Mutating a nanobody against an anti-sigma factor

The site on this anti-sigma factor, from the Terrabacteria group, posed a problem of mixed chemistry. Its helices and loop set acidic and basic side chains among leucines and a tyrosine, so a binder had to cover nonpolar surface without stranding charges. All structures and outcomes described here are unverified computational predictions, not measurements.

Target sequence, possibly one domain of the protein: MICREVVELMTDYLDGALSQEDRARFEDHIAGCNGCTAYLEQLRRTRSVIGRLAAEPVPAGLEAELLSAFRSWRSGPRP

Starting nanobody (VHH): EVQLLESGGGLVQPGGSLRLSCAASGRLLWLYTSAWFRQAPGKERELVSEIDIFDGINYADSVKGRFTISRDNSKNTLYLQMNSLKPEDTAVYYCNARSDGYDGSVDYWGQGTLVTVSS

A model of the two together, with the target as the first chain:
Amino acid sequence: MICREVVELMTDYLDGALSQEDRARFEDHIAGCNGCTAYLEQLRRTRSVIGRLAAEPVPAGLEAELLSAFRSWRSGPRP
Amino acid sequence: EVQLLESGGGLVQPGGSLRLSCAASGRLLWLYTSAWFRQAPGKERELVSEIDIFDGINYADSVKGRFTISRDNSKNTLYLQMNSLKPEDTAVYYCNARSDGYDGSVDYWGQGTLVTVSS
């Protein structure tokens, strides 16, 4: 299994939608490939955060942090 | 193949604490639902706690508030912090990693570590 095939299967892996055989090949590739590992972990973290936002109200502390970051980004380096 | 090796078991007095570790090798542990099971003499193996690939955590009712599961991905290691131990917590504790697919699941097991709670 090569990196291109693994990247195409990442969402299916996280969804439990691969066969046992394809999961084993995928998991073996991840053990030997830092690039695929980093990308899969980014997808996993994104899905974890999105799942919490969809299921629960935004905590007050997190909302404030997100708004502060957004305002800084839109203001640019020099307001 | 993932290999799992438990450690940290031992003899402890009631009310004491132990921390179990499960070092994984061969594959990354966070790819799996990672769990602690235990089996007391004459009883069925039971789930103690699990942490899924999205960091969702579950505990058996009998250990809630006393046990804490965690996973350190940089060390590829699963932990179980056991506080306020009781004699009924005496068992062999097993590390488990489960890979789920549409056509079934595969479980990987460690050899177990003995925890004895006795005065």
């Amino acid at each position: 299994m090569i990196c291109r095939e693994v990247v195409e299967l990442m969402t299916d892996y996280l969804d439990g939608a691969l066969s046992q055989e394809d999961r084993a090949r995928f998991e073996d590739h991840i053990a030997g490939c830092n690039g695929c590992t980093a990308y899969l972990e980014q997808l996993r973290r994104t899905r974890s955060v999105i799942g919490r936002l969809a299921a629960e109200p935004v905590p007050a502390g997190l909302e404030a942090e997100l708004l502060s970051a957004f305002r800084s980004w839109r203001s640019g380096p020099r307001p | 193949e993932v290999q799992l090796l438990e450690s940290g078991g031992g003899l402890v007095q009631p009310g004491g604490s132990l921390r179990l570790s499960c070092a994984a090798s061969g594959r990354l542990l966070w790819l799996y639902t990672s769990a602690w099971f235990r089996q007391a003499p004459g009883k069925e193996r039971e789930l103690v706690s699990e942490i899924d690939i999205f960091d969702g955590i579950n505990y058996a009712d009998s250990v809630k508030g006393r046990f804490t599961i965690s996973r350190d991905n940089s060390k590829n290691t699963l932990y179980l912090q056991m506080n306020s131990l009781k004699p009924e917590d005496t068992a062999v504790y097993y590390c488990n990693a489960r890979s789920d697919g549409y056509d079934g699941s595969v479980d990987y097991w460690g050899q177990g570590t003995l925890v004895t709670v006795s005065s």

Numbering is sequential along each chain and follows no antibody scheme. Each step paired two binder mutations and was compared with the working design, the best so far.

1. W30I/G101S changed CDR1 Trp30, which lay against target Leu40, Glu41 and Arg44, and CDR3 Gly101, which grazed the target's loop. Were the binder to take on this pair, the predicted result would be a loss of binding. No reliable pose emerged. Isoleucine may have covered too little of the helix, although the serine could also have contributed.

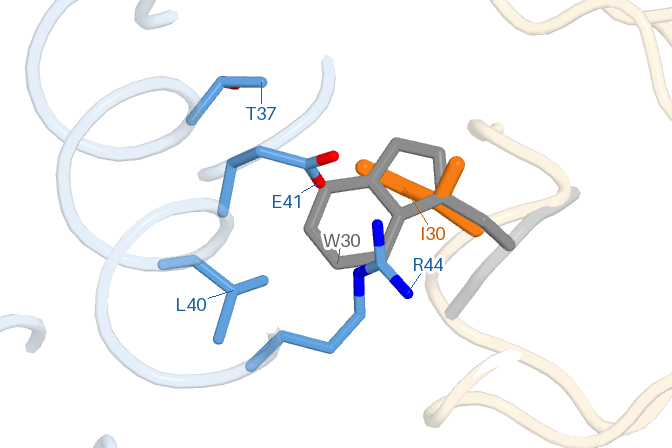
W30I beside target Thr37, Leu40, Glu41 and Arg44, with the old side chain gray, the new one orange and target residues blue. Dashes in these pictures mark polar contacts in a single prediction; a bond that most other predictions lack is treated as absent in the text.

2. L31I/D55W altered CDR1 Leu31, which touched target Tyr13, Glu27 and Ile30 and hydrogen-bonded to Tyr13 through its backbone, and CDR2 Asp55, salt-bridged to target Arg44. So edited, the binder was expected to bind far less strongly. Its placement was uncertain, but tryptophan could not have replaced the aspartate's charge.

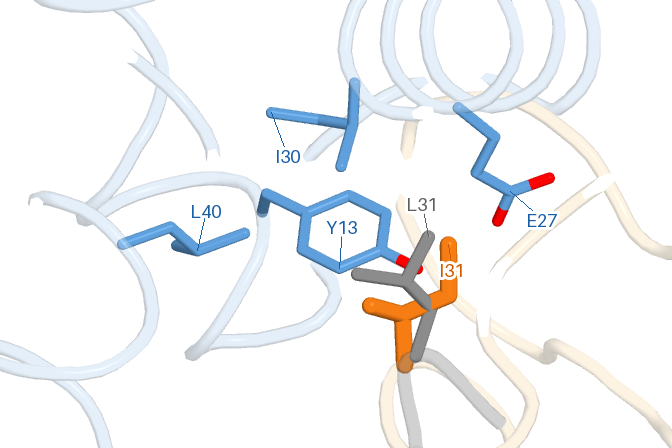
L31I laid onto the earlier design's pose, near target Tyr13, Glu27, Ile30 and Leu40.

3. L31I/G104P combined the same Leu31 mutation with one at CDR3 Gly104, which brushed target Gln20. Basically, the pair pushed predicted binding sharply downward, leaving no dependable pose. Two losses with isoleucine suggested that branching near the backbone suited position 31 poorly, though proline could also have distorted CDR3.

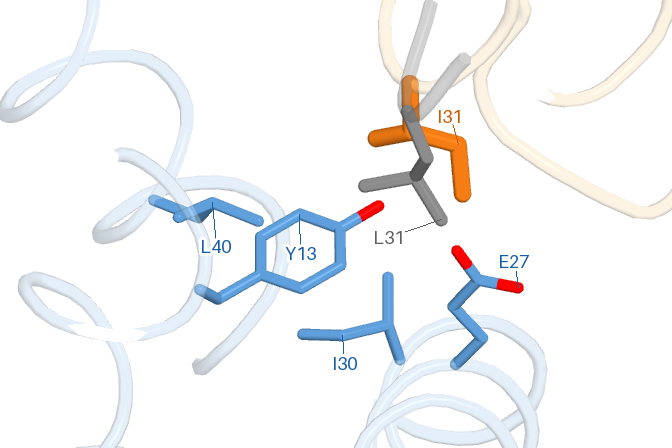
L31I with target Tyr13, Glu27, Ile30 and Leu40.

4. D103Y/S105N replaced CDR3 Asp103, which rested on target Ser19 and hydrogen-bonded to the Gln20 backbone, and Ser105, which scarcely reached Gln20. Predicted affinity was flagged as down, and the complex could not be modelled with confidence. A bulky tyrosine may have been unable to reproduce the short aspartate's bond.

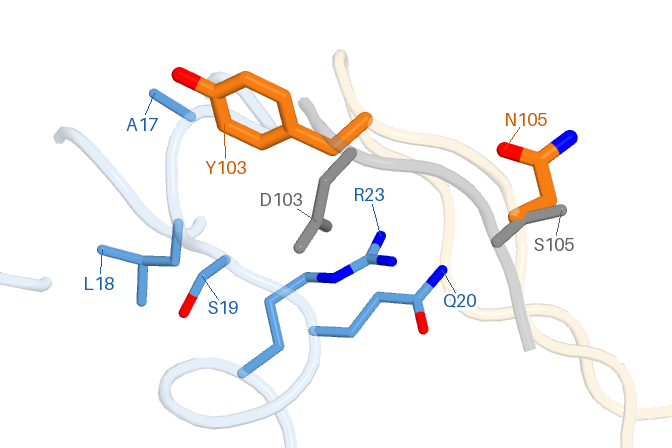
D103Y and S105N near target Ser19, Gln20 and Arg23.

5. D100I/Y102R changed two CDR3 residues. Asp100 bonded through its backbone to target Arg23, while Tyr102 paired backbones with target Gly16 and Leu18 and lay over Ala17, Leu18 and Ser19. The predicted result was improved binding, and this became the working design. Ile100 and Arg102 kept those backbone bonds, though Arg102 did not pack against Leu18. Binder Ser99 gained bonds to target Gln20 and lost one to Glu27, and binder Leu31 left target Ile30. Main-chain bonding probably explained why such different side chains were tolerated, but the source of the gain was unclear.

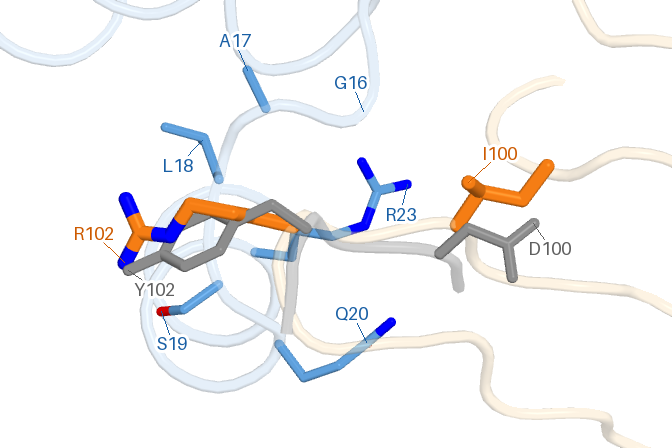
Y102R and D100I along target Gly16 to Gln20 and Arg23.

6. Y32L/D55F removed CDR1 Tyr32, which touched and hydrogen-bonded to target Glu27, and Asp55, the partner of target Arg44. With these mutations the binder was predicted to bind much less strongly, and no trustworthy pose was found. Both replacements were nonpolar, so each probably left a target charge less well satisfied.

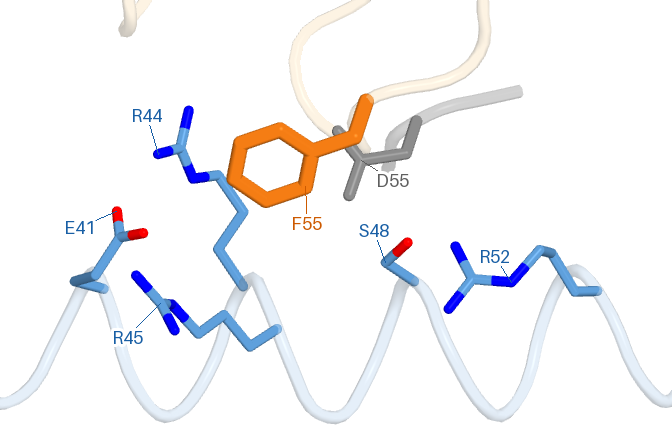
D55F among target Glu41, Arg44, Ser48 and Arg52.

7. Y32R/G104S again replaced the tyrosine at target Glu27, along with Gly104, whose backbone now bonded to target Gln20. The pair drove modelled binding steeply downward, without a settled pose. Arginine can pair with glutamate, so either the ring's shape mattered or the loop needed glycine's flexibility.

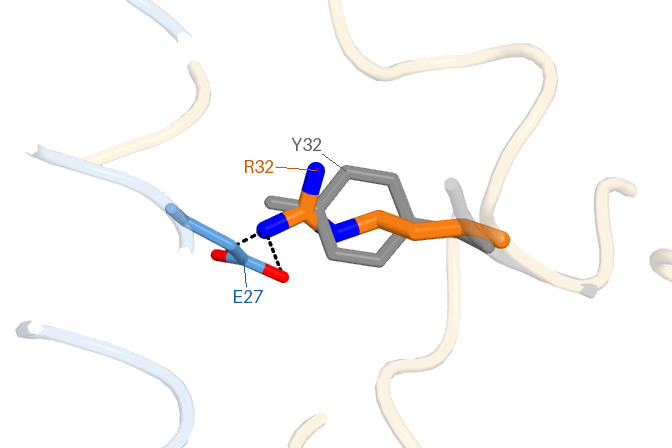
Y32R next to target Glu27.

8. W30R/S99Q exchanged Trp30, on target Leu40, Glu41 and Arg44, and CDR3 Ser99, hydrogen-bonded to target Gln20 and Arg23. Predicted affinity registered a large fall, and the binder's position was unresolved. The new arginine might have been repelled by target Arg44, or glutamine might have been too long for position 99.

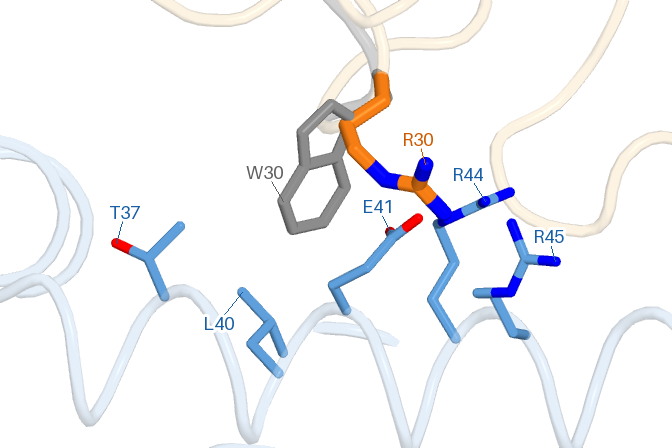
W30R laid onto the earlier design's pose, near target Leu40, Glu41, Arg44 and Arg45.

9. R27V/S105P replaced CDR1 Arg27, salt-bridged to target Glu27 and Asp28, and Ser105, at the fringe of target Gln20. The predicted result was a large loss of binding. Neither new residue held a lasting contact. Binder Ile53 also left target Leu14, and Ser99 lost its bonds to target Gln20. Removing the charge probably hurt, and proline may have shifted CDR3.

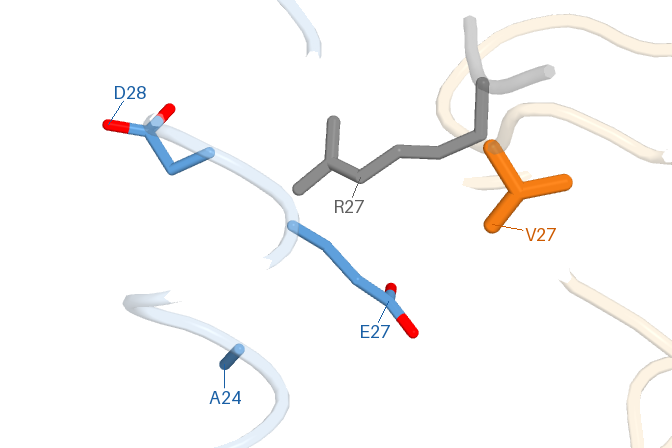
R27V facing target Ala24, Glu27 and Asp28.

10. W30L/F54Y changed Trp30, spanning target Leu40, Glu41 and Arg44, and CDR2 Phe54, which nestled against target Leu14, Arg44, Arg47 and Ser48 with a backbone bond to Ser48. This binder was expected to bind far more weakly. Leu30 reached only Glu41. Tyr54 gained hydrogen bonds to Arg47 and the Leu14 backbone but stopped packing against Leu14. Binder Leu31 and Ser99 regained target Ile30 and Glu27, respectively. The added contacts apparently did not repay the lost nonpolar coverage.

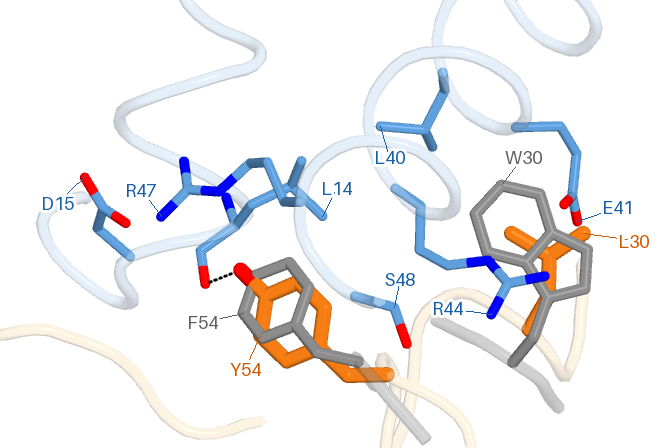
F54Y and W30L with target Leu14, Leu40, Glu41, Arg44, Arg47 and Ser48.

11. R27H/S105L revisited Arg27, paired with target Glu27 and Asp28, and the peripheral Ser105. Together they moved predicted binding downward. His27 touched both acids and hydrogen-bonded to Asp28 but formed no salt bridge, while Leu105 found no stable contact. A mostly neutral histidine seemed only a partial substitute for arginine.

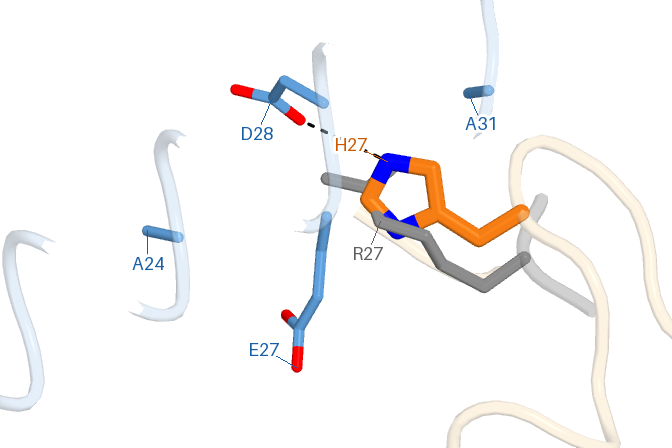
R27H near target Ala24, Glu27, Asp28 and Ala31.

12. W30K/G101N replaced Trp30, on the target's Leu40 helix, and Gly101, which skimmed target Gly16, Leu18, Gln20 and Arg23. Predicted affinity was flagged as far down, with no credible pose. Like the earlier replacements, lysine lacked tryptophan's broad face, and asparagine may have crowded the loop.

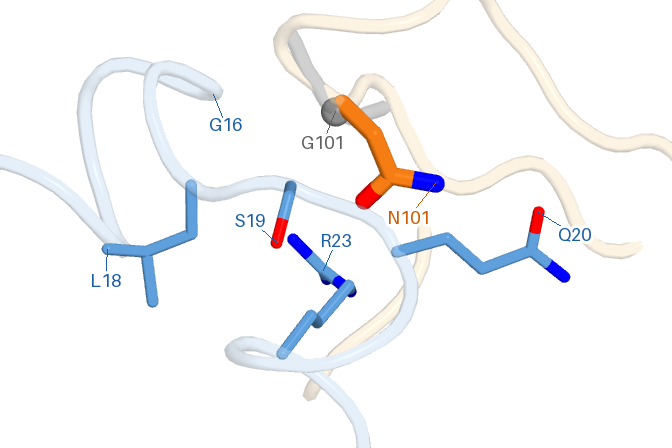
G101N beside target Gly16, Leu18, Ser19, Gln20 and Arg23.

13. S99N/V106I changed Ser99, bonded to target Gln20 and Arg23, and CDR3 Val106, which leaned on Gln20. The predicted result was an improvement in binding, and the pair entered the working design. Asn99 kept the backbone bond to Gln20 and, in place of a side-chain bond there, linked target Arg23 and Glu27. Ile106 stayed against Gln20. An amide both donates and accepts hydrogen bonds, which plausibly suited these opposite charges, though isoleucine's extra bulk may also have helped.

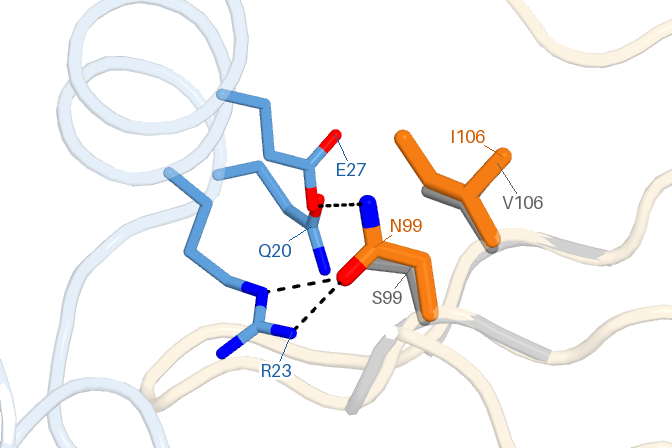
S99N and V106I with target Gln20, Arg23 and Glu27.

14. F54Y/I106L altered Phe54, among target Leu14, Arg44, Arg47 and Ser48, and Ile106, on target Gln20. The edited binder was predicted to bind much less strongly. Leu106 still met Gln20, but Tyr54 retained only packing against Arg44 and Ser48. Binder Asp55 and Asn99 lost bonds to target Ser48 and Gln20, respectively. A backbone bond from binder Leu31 to target Tyr13 and relief of a like-charge approach between framework Arg71 and target Arg44 did not compensate. Both tyrosine variants had lost packing on Leu14, suggesting that the hydroxyl displaced the ring.

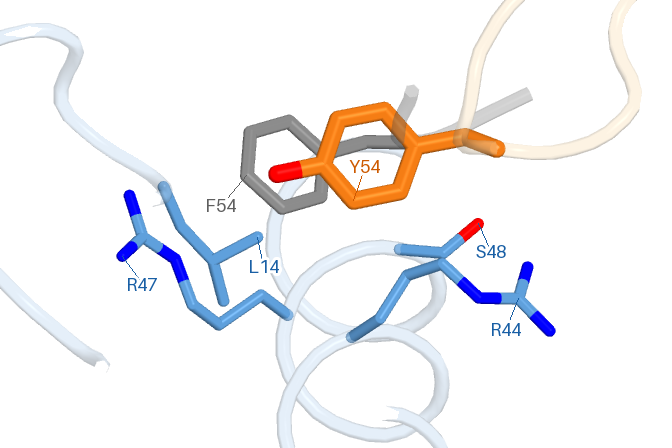
F54Y against target Leu14, Arg44, Arg47 and Ser48.

15. L28H/T33A changed CDR1 Leu28, by now only grazing target Thr37, and Thr33, which had no persistent target contact. The pair pushed predicted binding upward and was carried forward. His28 remained marginal and Ala33 stayed out of contact. Binder Trp30 extended onto Thr37, while binder Arg27 stopped packing against target Glu27. CDR1 may have settled differently, but the mutated residues' own contacts did not explain the gain.

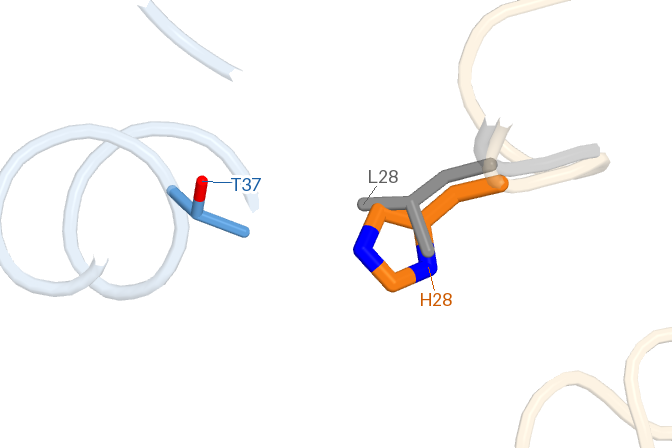
L28H beside target Thr37.

16. F54P/G101Y replaced Phe54, with its packing and backbone bond at target Ser48, and Gly101, lightly touching the target's loop. Predicted affinity dropped far, and no convincing pose remained. Proline has neither an aromatic ring nor a backbone NH, and tyrosine may not have fitted where glycine sat.

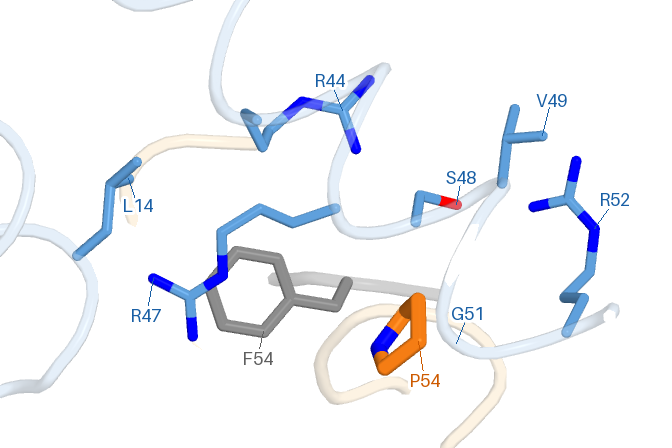
F54P laid onto the earlier design's pose, near target Leu14, Arg44, Arg47 and Ser48.

17. W30Y/I106N changed Trp30, now covering target Thr37, Leu40, Glu41 and Arg44, and Ile106, against target Gln20. The expected result was a large loss of binding, and the pose was indeterminate. Even an aromatic replacement may have been too small at position 30, although asparagine also removed a nonpolar side chain from position 106.

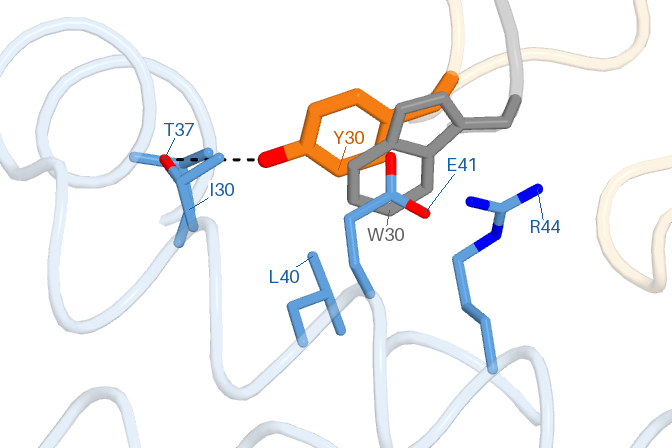
W30Y with target Ile30, Thr37, Leu40, Glu41 and Arg44.

The best design came from step 15 and carried L28H/T33A/S99N/D100I/Y102R/V106I. It was predicted to bind far better than the start, with a confidently modelled interface.

Final sequence: EVQLLESGGGLVQPGGSLRLSCAASGRHLWLYASAWFRQAPGKERELVSEIDIFDGINYADSVKGRFTISRDNSKNTLYLQMNSLKPEDTAVYYCNARNIGRDGSIDYWGQGTLVTVSS

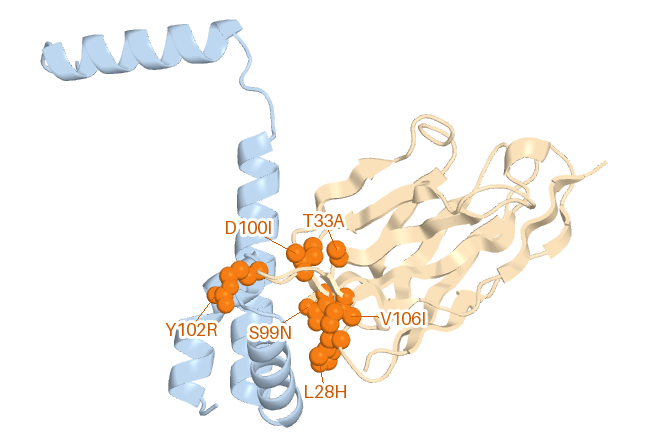
The whole final complex, with the target pale blue, the binder pale orange and side chains that differ from the start as orange spheres.

Because mutations came in pairs, what this target wants from each position remains an inference. The predictions favored two aromatic anchors on the binder: Trp30 across target Thr37, Leu40, Glu41 and Arg44, and Phe54 among target Leu14, Arg44, Arg47 and Ser48. They also favored Leu31 against target Tyr13, Tyr32 bonded to target Glu27, and complementary charges, with Arg27 at target Asp28 and Asp55 at target Arg44 and Arg52.

In CDR3, they favored a short amide at 99 between target Arg23 and Glu27, aspartate at 103 and a beta-branched nonpolar residue at 106 beside target Gln20, and preserved backbone bonds at 100 and 102, where side chains could vary. They argued against shrinking Trp30, adding a hydroxyl to Phe54, removing either salt bridge, introducing prolines into the contacting loops, or replacing Gly101 and Gly104.